Mutating a minibinder against a DUF756 domain-containing protein

The target is a DUF756 domain-containing protein from Amycolatopsis bartoniae.

Target sequence: MLADCASGTGLLQVHAYNSADHSSDPSHYCFKVTGSSGYLRIEVPYAYQIRGDDHTVEATVTINGEDSTVAVAKNSWTGIGEGAGTDPATLVELRASS

Starting binder sequence: SNDDDDEGNLLELRPTFEKDANGKISTVTFTFVYKKGGETKTDSYTYDAKEISNQEAQRRAWAKFKAAAAQ

In silico complex, binder last:
Amino acid sequence: MLADCASGTGLLQVHAYNSADHSSDPSHYCFKVTGSSGYLRIEVPYAYQIRGDDHTVEATVTINGEDSTVAVAKNSWTGIGEGAGTDPATLVELRASS
Amino acid sequence: SNDDDDEGNLLELRPTFEKDANGKISTVTFTFVYKKGGETKTDSYTYDAKEISNQEAQRRAWAKFKAAAAQ
């Protein structure tokens, strides 16, 4: 579930600016899925990149009050919100499956 | 594990940022909603963002949550 980002490989990772002006240090969240599936409700403002692991991962984001899902690339970074060139996104859900 | 029942089953993670009068982030609060022993629990940990980085605050909050969930 929650993991130290220094703890190894195969982690789901999320980068966030936390604010509109990018004035603070960005946040880096890491999660370990230790089975075939995982689910986490979250609320990370100004999330801009998500890195997948070996699972099929879908992220739910909110942009201007509208939810949408993003397929997260396995073992690679996927841009969301500002990281995809759109208005800022809030990450509201991570769902992993095999 | 995605079903860490004895160490807490995390249901929700909510970082909240407050700004000072100059528009700079001054505090960060990490709220964890989780199940332990069949109960839903909520813990929050607040840090001064002017004294420590967001990453350090996150590391401390993770450690506090894991200790609380493991009791």

All structures and binding effects described here are computed, and none has been measured.

1. What happens when the starting binder mutates from D to N at position 3? Prediction: The modelled interaction gets weaker. This loop residue has no lasting contact with the target beforehand, and the candidate cannot be placed reliably, so contacts offer no explanation. The starting design remains the incumbent, meaning the best so far.

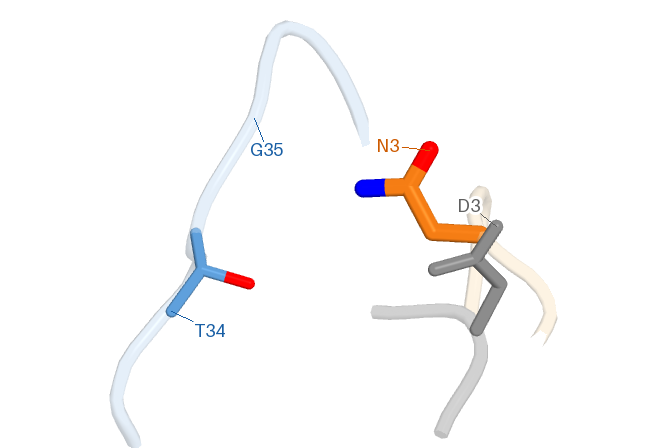
D to N at binder position 3, overlaid on the earlier pose near target T34 and G35, with the old side chain gray, the new one orange and target residues blue. Each close-up shows one of several predicted models, with close polar atoms joined by dashes; the description keeps to bonds found in a majority of the models.

2. How does the binder fare with S to H at position 1 and L to V at position 13? Prediction: Predicted affinity is lower. Binder S1 has no stable contact to lose, but L13, in the first strand, rests against target F31 and I42. A shorter valine may fill that space poorly, though the candidate's pose is uncertain and neither mutation is isolated.

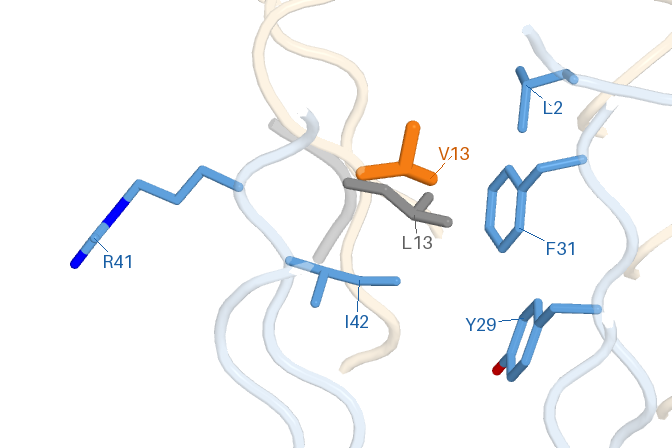
L to V at position 13, overlaid on the earlier pose beside target F31, R41 and I42.

3. What about N to F at position 2 with D to N at position 3? Prediction: The predicted effect is strongly positive, and this candidate becomes the incumbent. Neither original residue holds the target steadily. Binder F2 now nestles among target L12, F31, V33, G38, Y39, L40 and L94, a largely hydrophobic pocket suited to an aromatic ring. Binder N3 forms backbone hydrogen bonds with target K32, as does binder S1 with target T34 and S37. Since the position 3 mutation is unfavorable alone, the ring probably drives the gain.

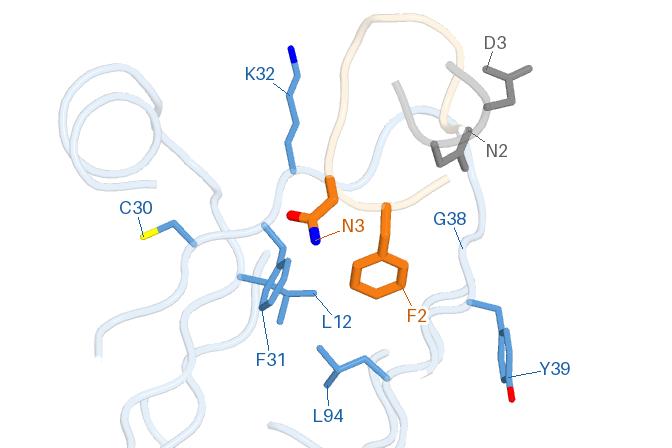
N to F at position 2 and D to N at position 3 near target L12, F31, K32 and L94, with the old binder overlaid on the new pose.

4. What follows from S to Q at position 1? Prediction: The modelled interaction gets much weaker. In the incumbent, S1 bonds through its backbone to target T34 and S37, and its hydroxyl also reaches T34. Glutamine may be too long for this snug arrangement, but no dependable pose emerges to confirm that.

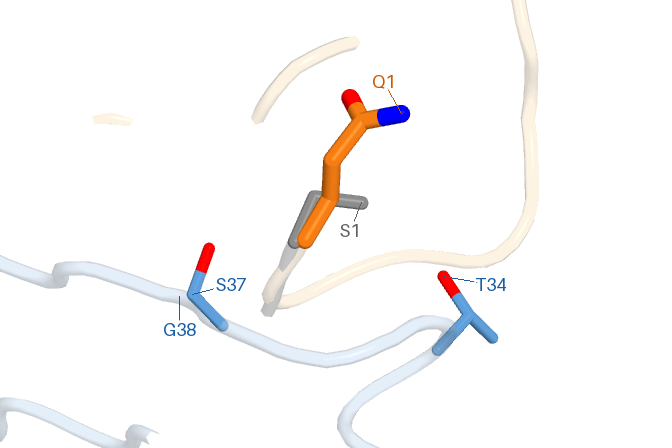
S to Q at position 1, near target T34, S37 and G38.

5. How does L to I at position 13 turn out? Prediction: Predicted affinity is far lower. Binder L13 touches target Y29, F31 and I42 while its backbone pairs with target R41 and E43. The candidate's placement is uncertain. Isoleucine is similarly hydrophobic but branches nearer the backbone, which suggests that shape matters here.

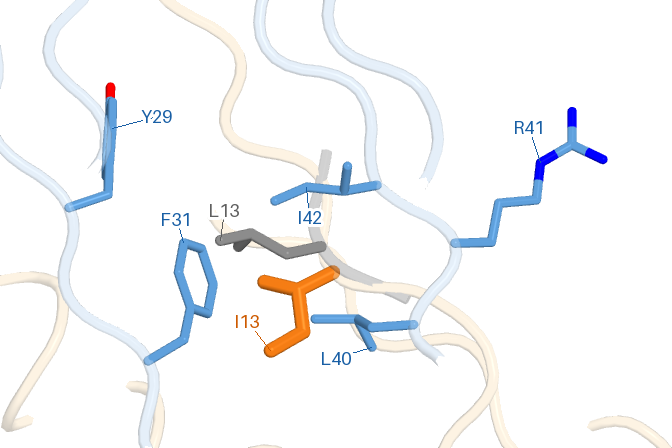
L to I at position 13, among target Y29, F31 and I42.

6. What does P to V at position 15 do? Prediction: The modelled interaction gets stronger, making this the new incumbent. Proline in the binder's first strand leans on target E43 and V44, whereas valine meets target Y29 and forms a backbone hydrogen bond with E43. Valine suits strands and has the backbone NH that proline lacks, so it probably extends the pairing between the proteins.

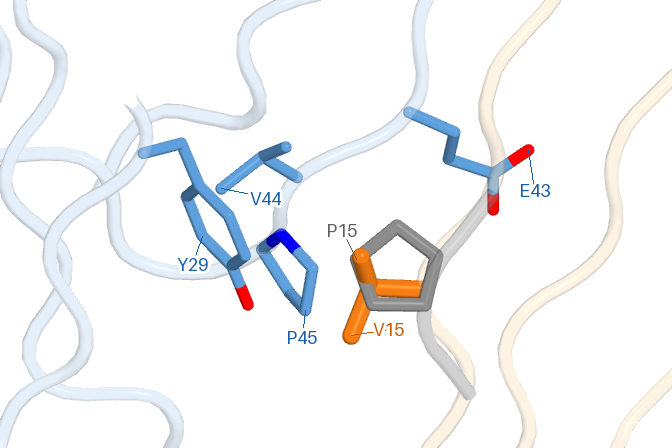
P to V at position 15, beside target Y29, E43 and V44.

7. Does N to D at position 22 make a difference? Prediction: Predicted affinity is about the same, and the incumbent stays. Neither residue keeps in contact with the target from this binder loop, so the added charge presumably has little to act on.

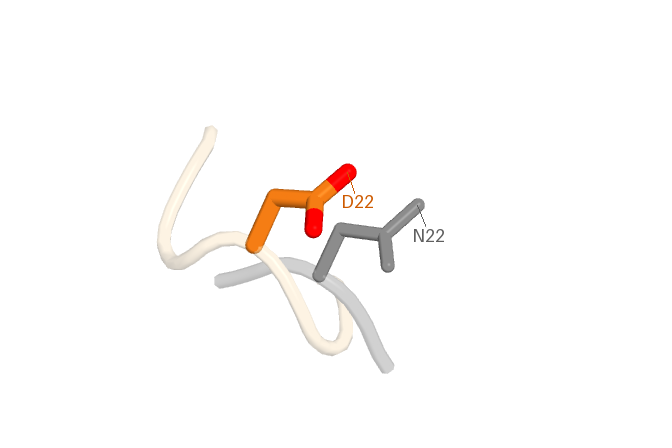
N to D at position 22, with no target residue near enough to show.

8. What comes of F to V at position 17? Prediction: The predicted effect is positive, and the candidate takes over as incumbent. Phenylalanine lies against target N18 and P45, while valine touches N18 and Y46. Binder V15 now reaches target P45, and binder K19 reaches target Y46, although a few contacts elsewhere lapse. The smaller side chain may let this end of the strand settle closer.

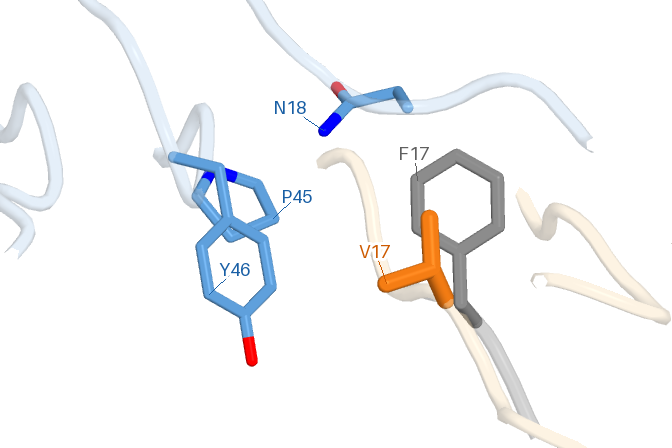
F to V at position 17, near target N18, P45 and Y46.

9. How does the binder respond to N to P at position 54? Prediction: Predicted affinity is much lower. In the binder's helix, N54 hydrogen-bonds to target S27 and Y29 and, through its backbone, to target D25. Proline only grazes S27, and the binder shifts. Lacking both a polar side chain and a backbone NH, it probably cannot sustain that network.

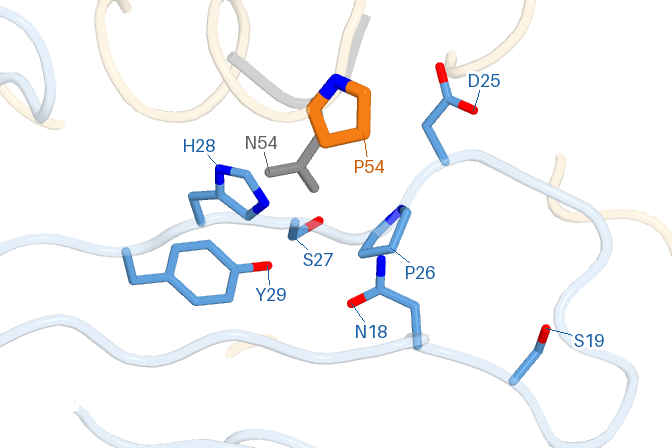
N to P at position 54, beside target D25, S27 and Y29.

10. What if N to D at position 3 accompanies V to F at position 17? Prediction: The modelled interaction gets weaker. Binder N3 hydrogen-bonds to the backbone of target M1 and K32, whereas D3 merely brushes target M1 and T34. Binder F17 trades target Y46 for P45, and the neighboring contacts gained in candidate 8 disappear. Undoing that mutation could explain the decline, though D3 may contribute.

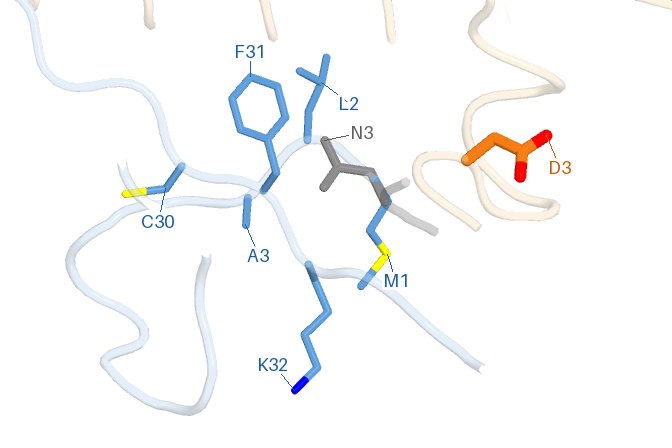
N to D at position 3, near target M1 and K32.

11. What results from N to H at position 3 with E to Q at position 12? Prediction: The predicted effect is roughly neutral, so neither mutation is kept. Binder H3 gives up the hydrogen bonds to target M1 and K32. Binder Q12 still lies against target R41 but, being uncharged, loses glutamate's salt bridge. Both interactions appear dispensable, unless the mutations offset each other.

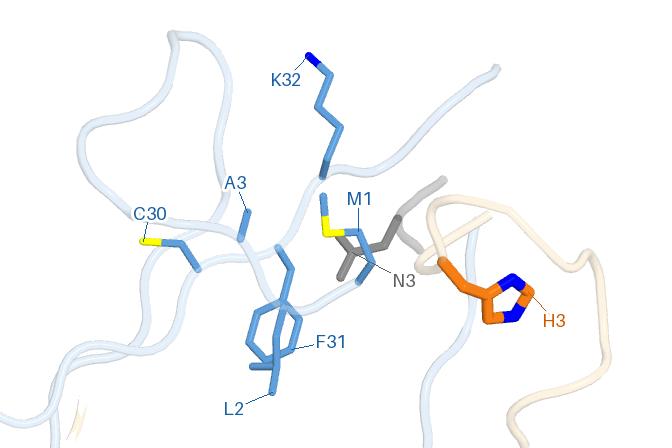
N to H at position 3, near target M1 and K32.

12. And N to E at position 3? Prediction: The modelled interaction is essentially unchanged, and the incumbent stands. Glutamate loses asparagine's bonds to target M1 and K32 and finds no lasting replacement. Those bonds therefore seem to add little once binder F2 is in place.

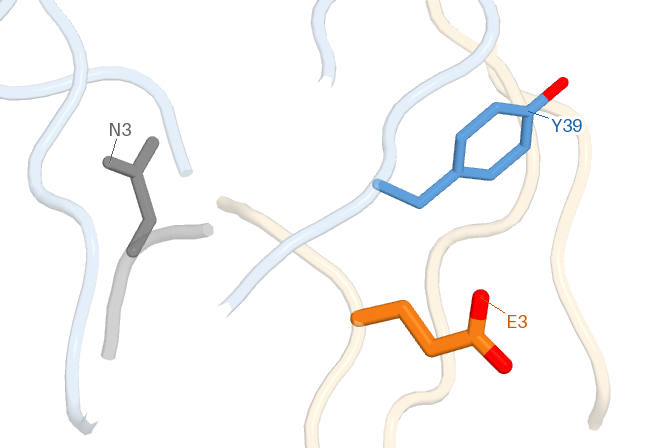
N to E at position 3 near target Y39, with the old binder overlaid on the new pose.

13. How do L to V at position 13 and K to W at position 19 perform together? Prediction: The predicted effect is strongly negative. Binder V13 retains the backbone pairing with target R41 and E43 but touches target L40 instead of F31. Binder W19 adds target N18 and S19 to lysine's contact with Y46, while binder V17 and I25 lose their contacts with N18 and S19, respectively. Losing F31, crowding by tryptophan, or both could be responsible.

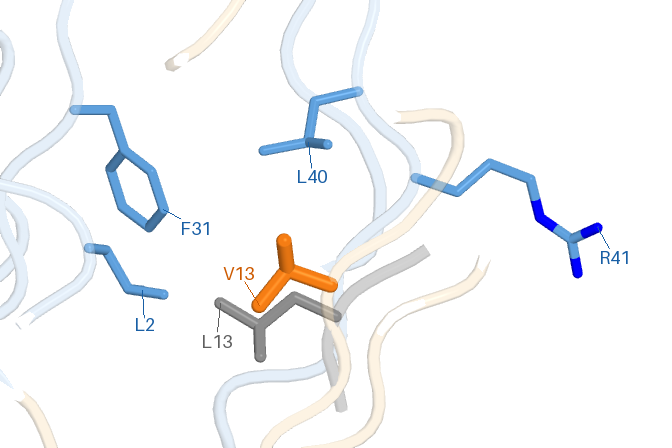
L to V at position 13, beside target F31, L40 and R41.

14. What is the effect of F to R at position 30? Prediction: Predicted affinity is lower. From the binder's second strand, F30 rests against target Y29, which arginine scarcely reaches. Binder N54 also loses its hydrogen bond to Y29. A flexible, charged side chain is probably a poorer partner for this tyrosine than another ring.

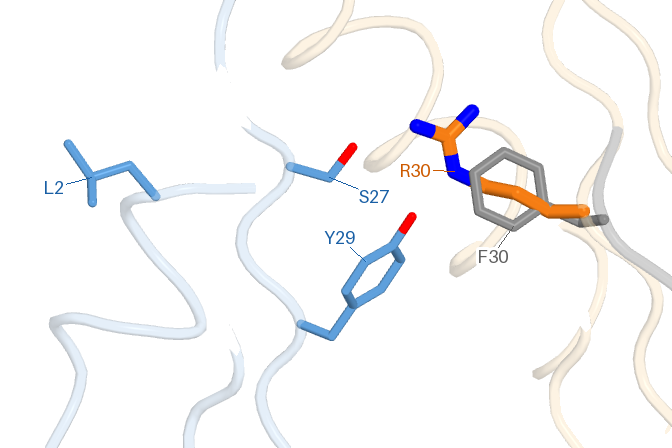
F to R at position 30, near target L2, S27 and Y29.

15. Where do F to W at position 2 and E to S at position 12 lead? Prediction: The modelled interaction gets weaker. Binder W2 occupies the same pocket as phenylalanine and adds a hydrogen bond to the backbone of target Y39. Binder S12 still touches target R41, without the salt bridge. Candidate 11 tolerates losing that bridge, so ring bulk or serine's shortness may be the cost, but the two cannot be separated.

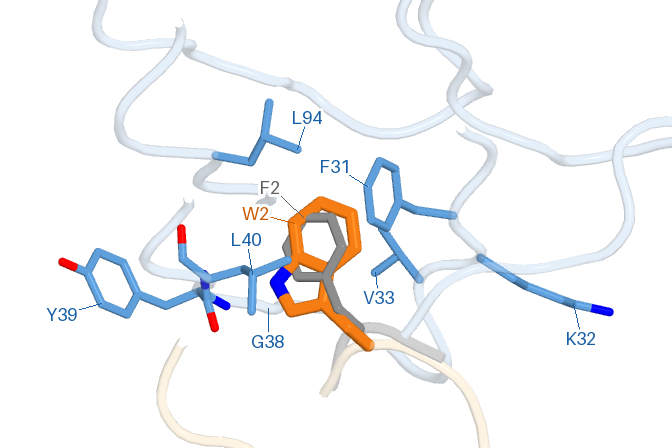
F to W at position 2, among target F31, V33, Y39, L40 and L94.

16. What does F to S at position 2 bring? Prediction: The predicted effect is negative. Serine vacates the hydrophobic pocket and instead contacts target M1, hydrogen-bonding to its backbone. Binder S1 also loses its backbone pairing with target T34 and S37, suggesting that the buried ring holds the binder's N-terminus in place.

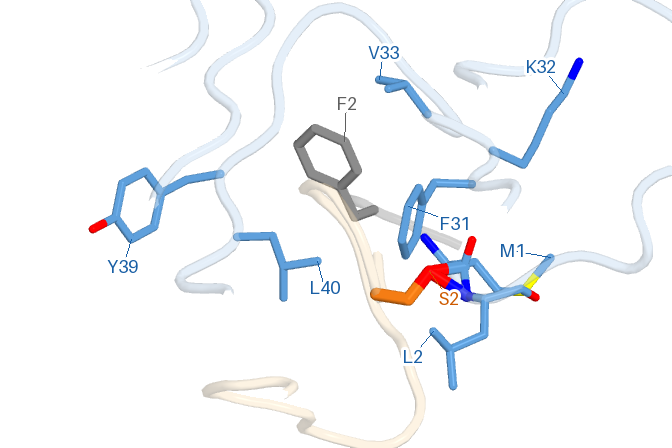
F to S at position 2, near target M1, F31, V33 and L40.

17. What happens with S to N at position 1 and L to R at position 13? Prediction: Predicted affinity is far lower. The mutations replace the serine bonded to target T34 and S37 and put a charge where leucine meets target F31. Either could be disruptive, and without a reliable pose their shares remain unknown.

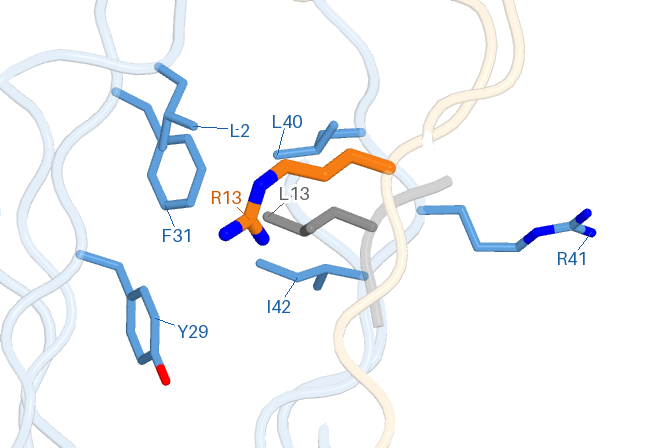
L to R at position 13, near target Y29, F31 and I42.

The best design overall is candidate 8, with a confidently modelled interface and much higher predicted affinity than the start. It carries N to F at position 2, D to N at position 3, P to V at position 15 and F to V at position 17.

Final binder sequence: SFNDDDEGNLLELRVTVEKDANGKISTVTFTFVYKKGGETKTDSYTYDAKEISNQEAQRRAWAKFKAAAAQ

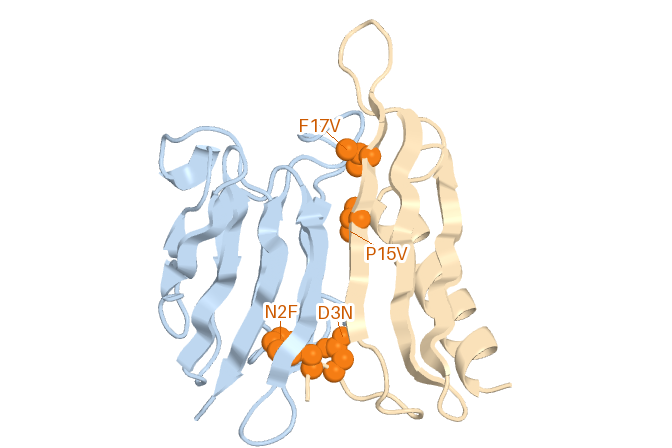
The final complex, with the target pale blue, the binder pale orange and side chains that differ from the start as orange spheres.

What does this target want from a binder? The predictions favor phenylalanine at binder position 2, filling the pocket around target F31, V33, L40 and L94, next to a small serine at position 1 bonded to target T34 and S37. Along the binder's first strand, which pairs with target R41 and E43, they favor leucine at 13 against target F31 and compact valines at 15 and 17. Around target Y29, they favor an aromatic ring at binder position 30 and a hydrogen-bonding asparagine at 54. Binder positions 3 and 22 appear more forgiving.

The predictions argue against enlarging binder S1, putting a small polar residue at 2, replacing L13 even with isoleucine, restoring phenylalanine at 17, placing arginine at 30, or using proline at 15 or 54, where the backbone hydrogen-bonds to the target.